The target is the phage tail tube protein of Phenylobacterium terrae.

Target sequence: MAYVDPVDAGSILVKIGDGAATEVFAHPNAINLSRGITFNVNADPVELTNLSDQTLPAQTTRKARSFDSNIEGTGRLDSTDVEDWLDWSLSGAKKNIRFEVGGRMITGPYILTSFSITGEAGDYAECSVSLAQAGPITHAAVS

Starting minibinder sequence: SEIKKAEAEIKETEAEIKETEAKIKAAEKAGDKKAAERYKTKRIKLNKKRNLYENLRNLYKIYKKRGGHPSPRDNYLFAIAQRALRILLSQ

Backbone model:
Amino acid sequence: MAYVDPVDAGSILVKIGDGAATEVFAHPNAINLSRGITFNVNADPVELTNLSDQTLPAQTTRKARSFDSNIEGTGRLDSTDVEDWLDWSLSGAKKNIRFEVGGRMITGPYILTSFSITGEAGDYAECSVSLAQAGPITHAAVS
Amino acid sequence: SEIKKAEAEIKETEAEIKETEAKIKAAEKAGDKKAAERYKTKRIKLNKKRNLYENLRNLYKIYKKRGGHPSPRDNYLFAIAQRALRILLSQ
């Protein structure tokens, strides 16, 4: 059987930079239960005409018009962390996010578009967050 | 109830978001960049307002699930969520 192993869920890391000159990236508790990234490529069909054989029907290809990404995650936070995330939501600040998967990383600015307190688990608040890409991202090998 | 009040604010804010999105689309179609930017700024604030009222509603639901007996942590979470809303509305 041809079996292709999925990327191990434990190999997907999302870290947030502290904005310092020598920036330190750390995994936040707001996404410590689950995290994922969605890449959105908006493409429109483009009709191709076969100039050498006019008996053929028109063909269609696609050209990417835009590229963005969104990060979704869930986590459990103490009350101080909840306050920090609410402050981030109010500020609208861009923060550098480092997304690491499979020995590669993607780094770029994101904004917090949604922060929701969804429940309670023991001594923690359960939360759900959404981050939207707010500028170009770069990629490299994780060193 | 506090849940019902928060849900009413959410619903009203969602209607304002829909109206604002229509105004953005109309301004962009008309080439009026200044109006489009004003409405986009308004939409950002409305989205934050909706999210903060959603947080308050969720906190009230948690409190009600506990039989109306808030812990010190519950009280702290209410305080920071209400503070965030007050700051937003003052802008």

All structures and binding outcomes here are computed predictions, and none comes from an assay.

The binder's K48 hydrogen-bonds to the backbone of target S89 and L90, and its R83 forms a salt bridge with target D87. Does K48P/R83K tend to improve or spoil predicted binding? It spoils it badly, leaving no reliable pose. Proline may distort the binder's second helix, though the two replacements cannot be judged separately.

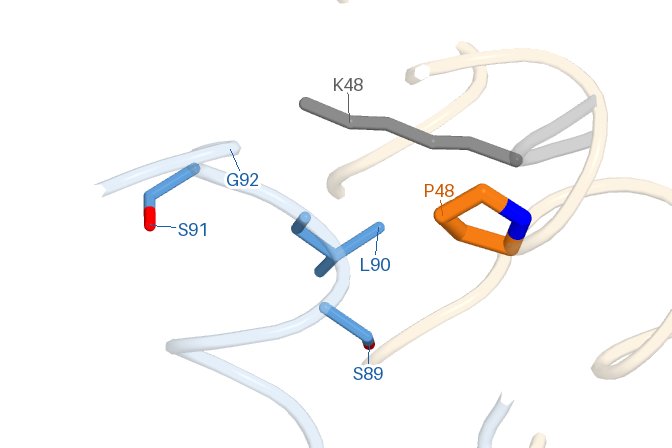
K48P near target S89 and L90, with the old side chain in gray, the new one in orange and target residues in blue. In every panel, a dashed line is a polar contact in that particular model; the description keeps to bonds found in a majority of the models.

In the second helix, N51 hydrogen-bonds to the backbone of target F115, while L52 grazes target L86 and L90. Is it true that N51R/L52R would leave binding unaffected? No, predicted binding drops sharply, and the binder's placement becomes uncertain. Two long, charged side chains may fit poorly beside this largely nonpolar patch.

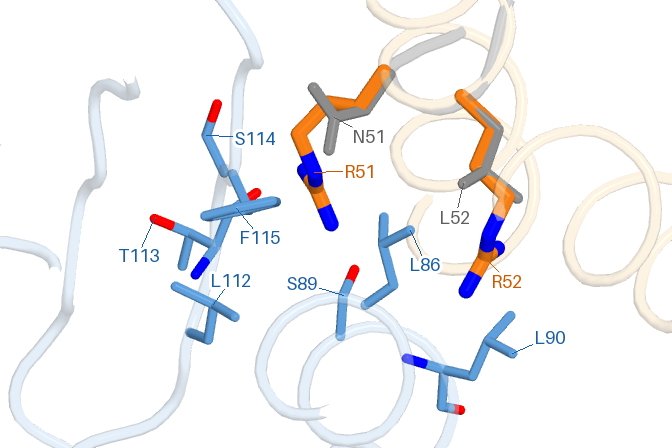
N51R/L52R laid onto the parent's pose, near target L86, L90 and F115.

Y63 has no lasting contact with the target, while A84, in the third helix, rests against target L90. Does Y63K/A84Q improve binding? No, it makes predicted binding much worse. No dependable pose remains to show which replacement is responsible.

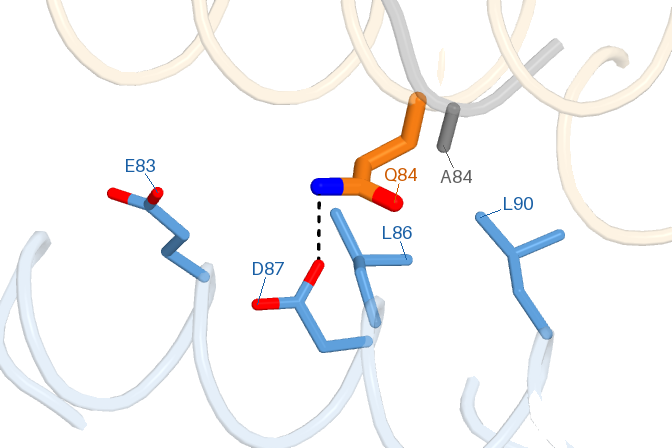
A84Q near target E83, D87 and L90.

N55 hydrogen-bonds to the backbone of target F115 and I117 and lies against I117, while Y76 touches target S79 and hydrogen-bonds to E83. After N55F/Y76L, does the binder attach better than before? No, it is predicted to attach far less well, with no convincing pose. Neither new side chain can form those hydrogen bonds, a plausible cause.

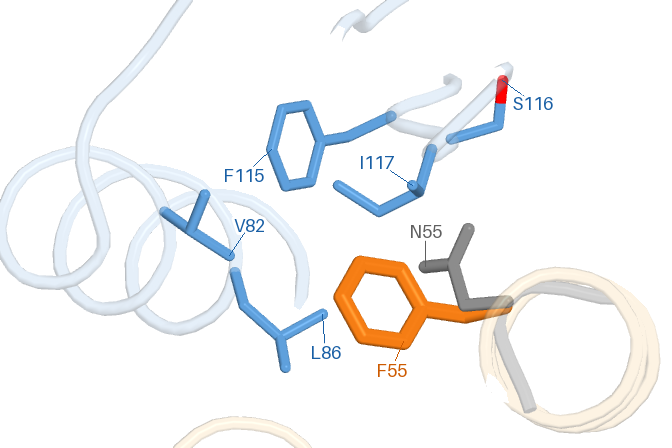
N55F near target F115, S116 and I117.

L52 only brushes the target, but R73 lies against target E120 and D123, forms a salt bridge with E120 and hydrogen-bonds to the backbone of G122. True or false: L52Q/R73K binds about as well as the parent sequence, the best design so far? True, as modelled. Q52 grazes target L86 and S89, K73 keeps only the D123 contact, and A84 loses touch with L90. Arginine's polar bonds here appear dispensable.

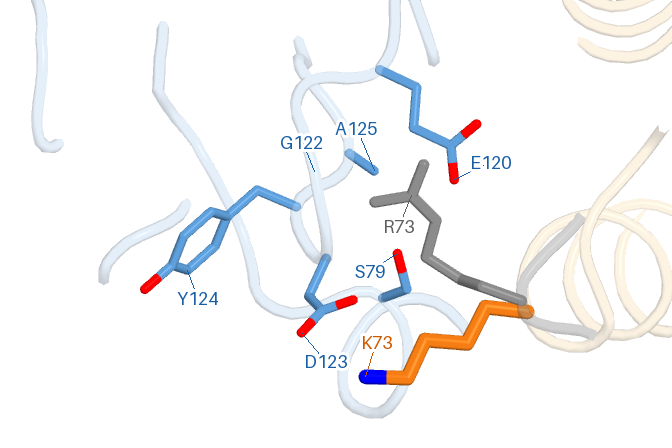
R73K near target E120, G122 and D123.

A84 sits against target L90. Is the effect of A84K on predicted affinity positive, negative or null? Negative. K84 touches target E83 and L90 and forms salt bridges with E83 and D87, while binder K48 and L52 settle against L90. However, the hydrogen bonds from K48 to S89 and Y76 to E83 disappear, as does R73's packing against E120. These losses may outweigh the new charge pairs.

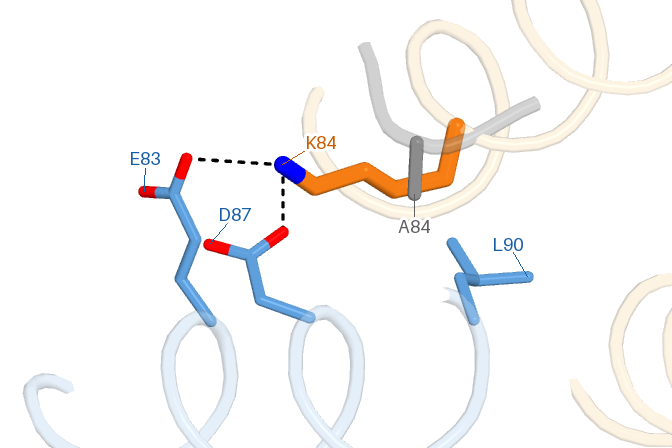
A84K near target E83, D87 and L90.

K48 hydrogen-bonds to the target backbone at S89 and L90, and N51 does so at F115. Would K48T/N51M tend to improve or spoil binding? It is predicted to do neither. T48 rests on target L90, and M51 on S114 and F115, so packing seems to compensate for the lost bonds. The parent sequence stays unchanged.

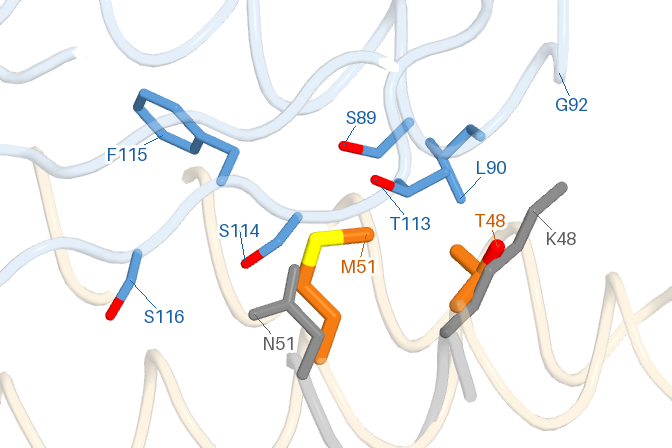
K48T/N51M near target L90, S114 and F115.

R83 pairs with target D87, and neighboring A84 touches target L90. Would R83N/A84I leave binding unaffected? No, predicted binding falls steeply, and no trustworthy pose emerges. Losing a positive charge beside acidic residues could be responsible, as could crowding by the branched isoleucine.

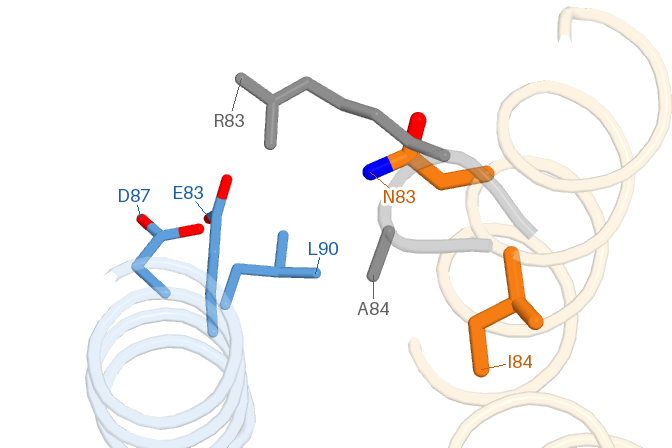
R83N/A84I laid onto the parent's pose, near target E83, D87 and L90.

L59 lies against target I117, and R73 engages target E120, G122 and D123. Does L59Q/R73L improve binding? No, predicted binding is much worse and the pose is uncertain. Polar glutamine may be a poor partner for I117, but the leucine could also contribute.

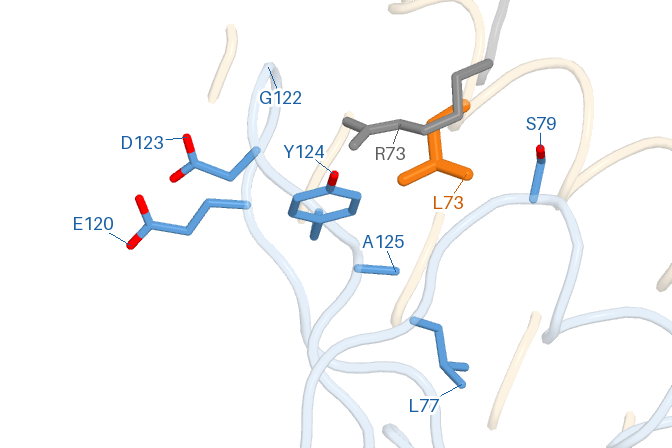
R73L near target E120, G122 and D123.

R73 reaches the turn formed by target E120, G122 and D123. With R73N alone, does the binder attach better? No, it is predicted to attach less well, without a reliable pose. Since lysine is tolerated alongside L52Q, asparagine may simply be too short to pack here.

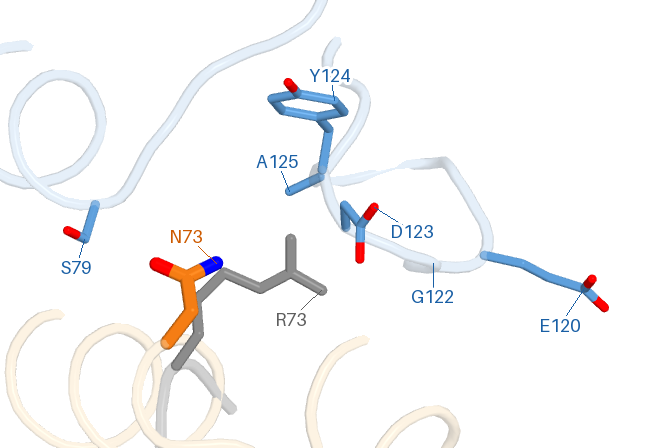
R73N near target E120, G122 and D123.

L59 covers target I117, while Y76 meets target S79 and E83. True or false: L59E/Y76D and the parent sequence bind about equally? False; the variant is predicted to bind far worse and has no clear placement. One acid would face nonpolar I117 and the other acidic E83, both probably unfavorable.

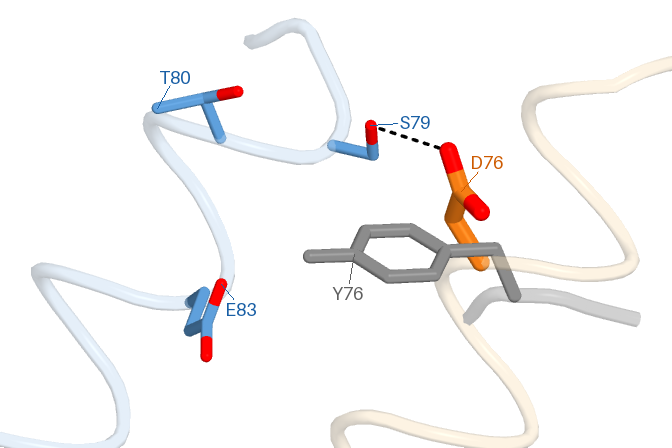
Y76D near target S79, T80 and E83.

The binder's D74 sits close to the like charge of target E120, and A84 touches target L90. Is the effect of D74L/A84K on predicted affinity positive, negative or null? Positive, and this variant becomes the parent sequence. L74 makes no lasting target contact, while K84 again touches L90 and pairs with E83 and D87. Binder K48 and L52 gain packing against L90, though K48 loses its bond to S89 and I80 loses V82 and L86. Because A84K alone fares worse, D74L makes the difference in this step, probably by removing repulsion.

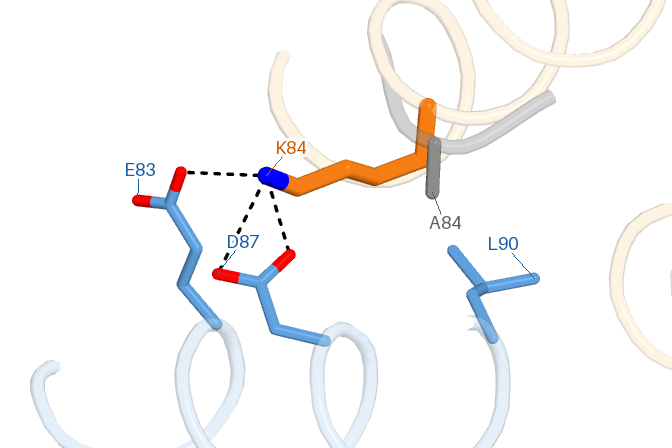
A84K near target E83, D87 and L90.

Neither E19, in the first helix, nor A81, in the third, keeps contact with the target. Does E19A/A81V tend to improve or spoil predicted binding? It improves it, and both replacements are carried forward. A19 makes no steady contact, and V81 only grazes target L86 and I117. Valine may help fill a nonpolar gap, but such faint contacts do not explain the gain.

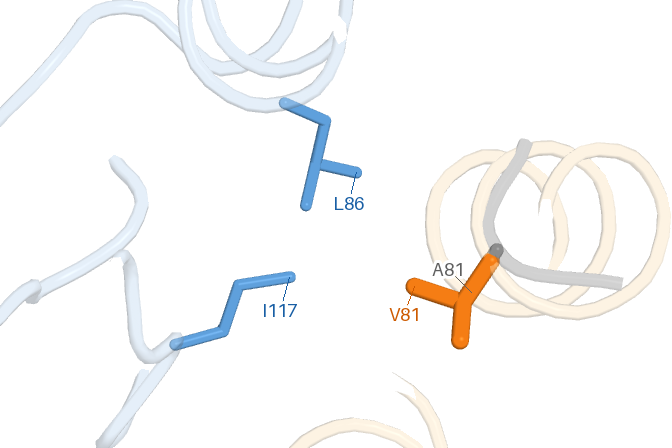
A81V near target L86 and I117.

In the new parent sequence, L77 rests against target V82. Is it true that L77Y would leave binding unaffected? No, predicted binding rises, and the replacement is kept. Y77 contacts target S79, V82, I117 and A125, and binder S71 gains a hydrogen bond to target E120. The larger ring probably fills the space between the target's helix and strands more fully.

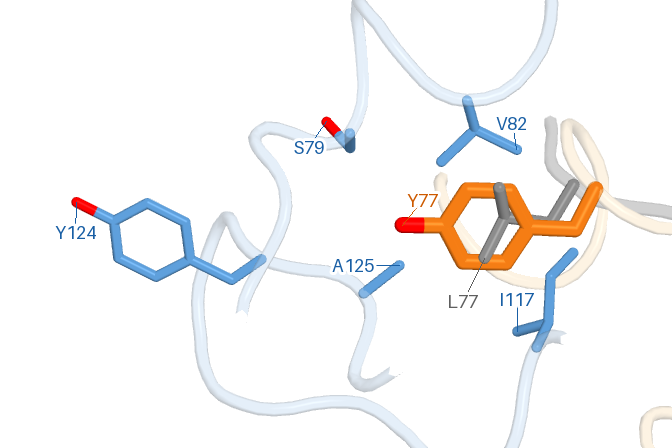
L77Y near target S79, V82, I117 and A125.

R73 now touches target S79 and D123, forms a salt bridge with D123 and hydrogen-bonds to the backbone of G122. Does R73H improve binding? No, it is predicted to be roughly neutral and is not kept. H73 touches the same S79 and D123 and hydrogen-bonds to D123, while binder Y77 gains a hydrogen bond to S79. These may offset arginine's lost bonds.

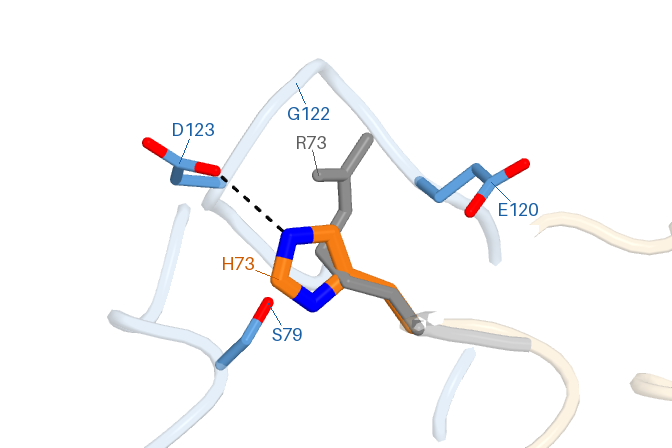
R73H near target S79, G122 and D123.

R66, in the second helix, forms a salt bridge with target E120, while R73 contacts target S79, G122 and D123. After R66S/R73M, does the binder attach better? No, it is predicted to attach about as before, so the parent sequence stands. S66 has no lasting contact, M73 touches only S79, and Y77 again hydrogen-bonds to S79. Neither salt bridge seems essential in this background.

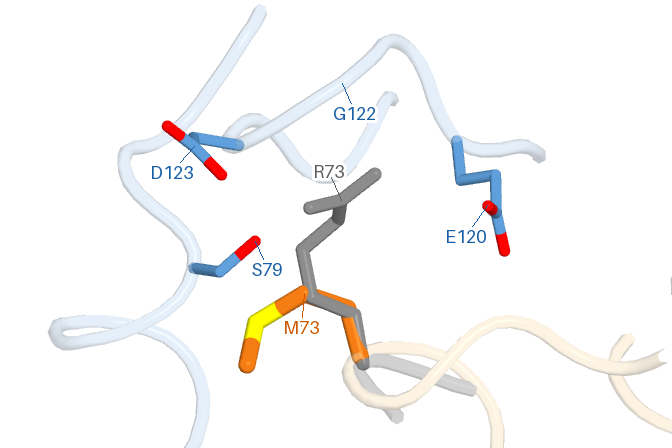
R73M near target S79, G122 and D123.

The best design overall carries E19A/D74L/L77Y/A81V/A84K. It is predicted to bind far better than the starting design, with a confidently modelled interface.

Final sequence: SEIKKAEAEIKETEAEIKATEAKIKAAEKAGDKKAAERYKTKRIKLNKKRNLYENLRNLYKIYKKRGGHPSPRLNYYFAIVQRKLRILLSQ

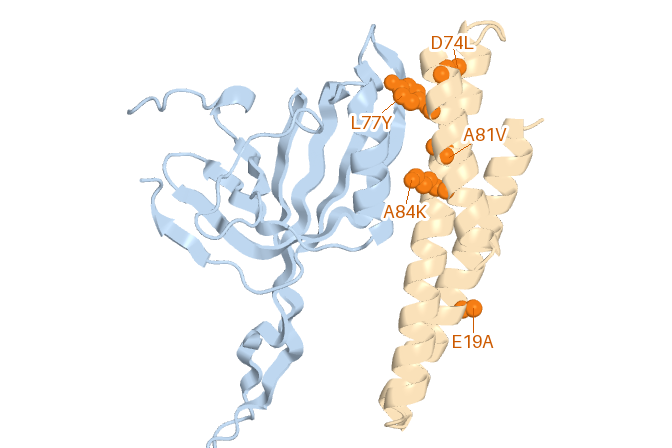
The whole final complex, with the target in pale blue, the binder in pale orange and the side chains that differ from the start as orange spheres.

For this target, the predictions favor a binder that grips the F115–I117 strand and covers the nonpolar patch beside it. Binder N51, N55 and N58 hydrogen-bond to that strand's backbone, L59 covers target I117, L52 meets target L86 and L90, and a large aromatic at 77 spans target V82, I117 and A125. R83 and K84 complement the acidic target E83 and D87, although K84 appears only in an improved design once D74 is gone. Positions 48, 51, 66 and 73 allow some variety, with the long or ring-shaped lysine, methionine and histidine tolerated at 73.

The predictions argue against an acid near target E120 and against asparagine at 73. Less certainly, since these replacements come in pairs, they also disfavor proline in the second helix, arginines at 51 and 52, phenylalanine at 55, polar residues at 59 and an acid facing target E83.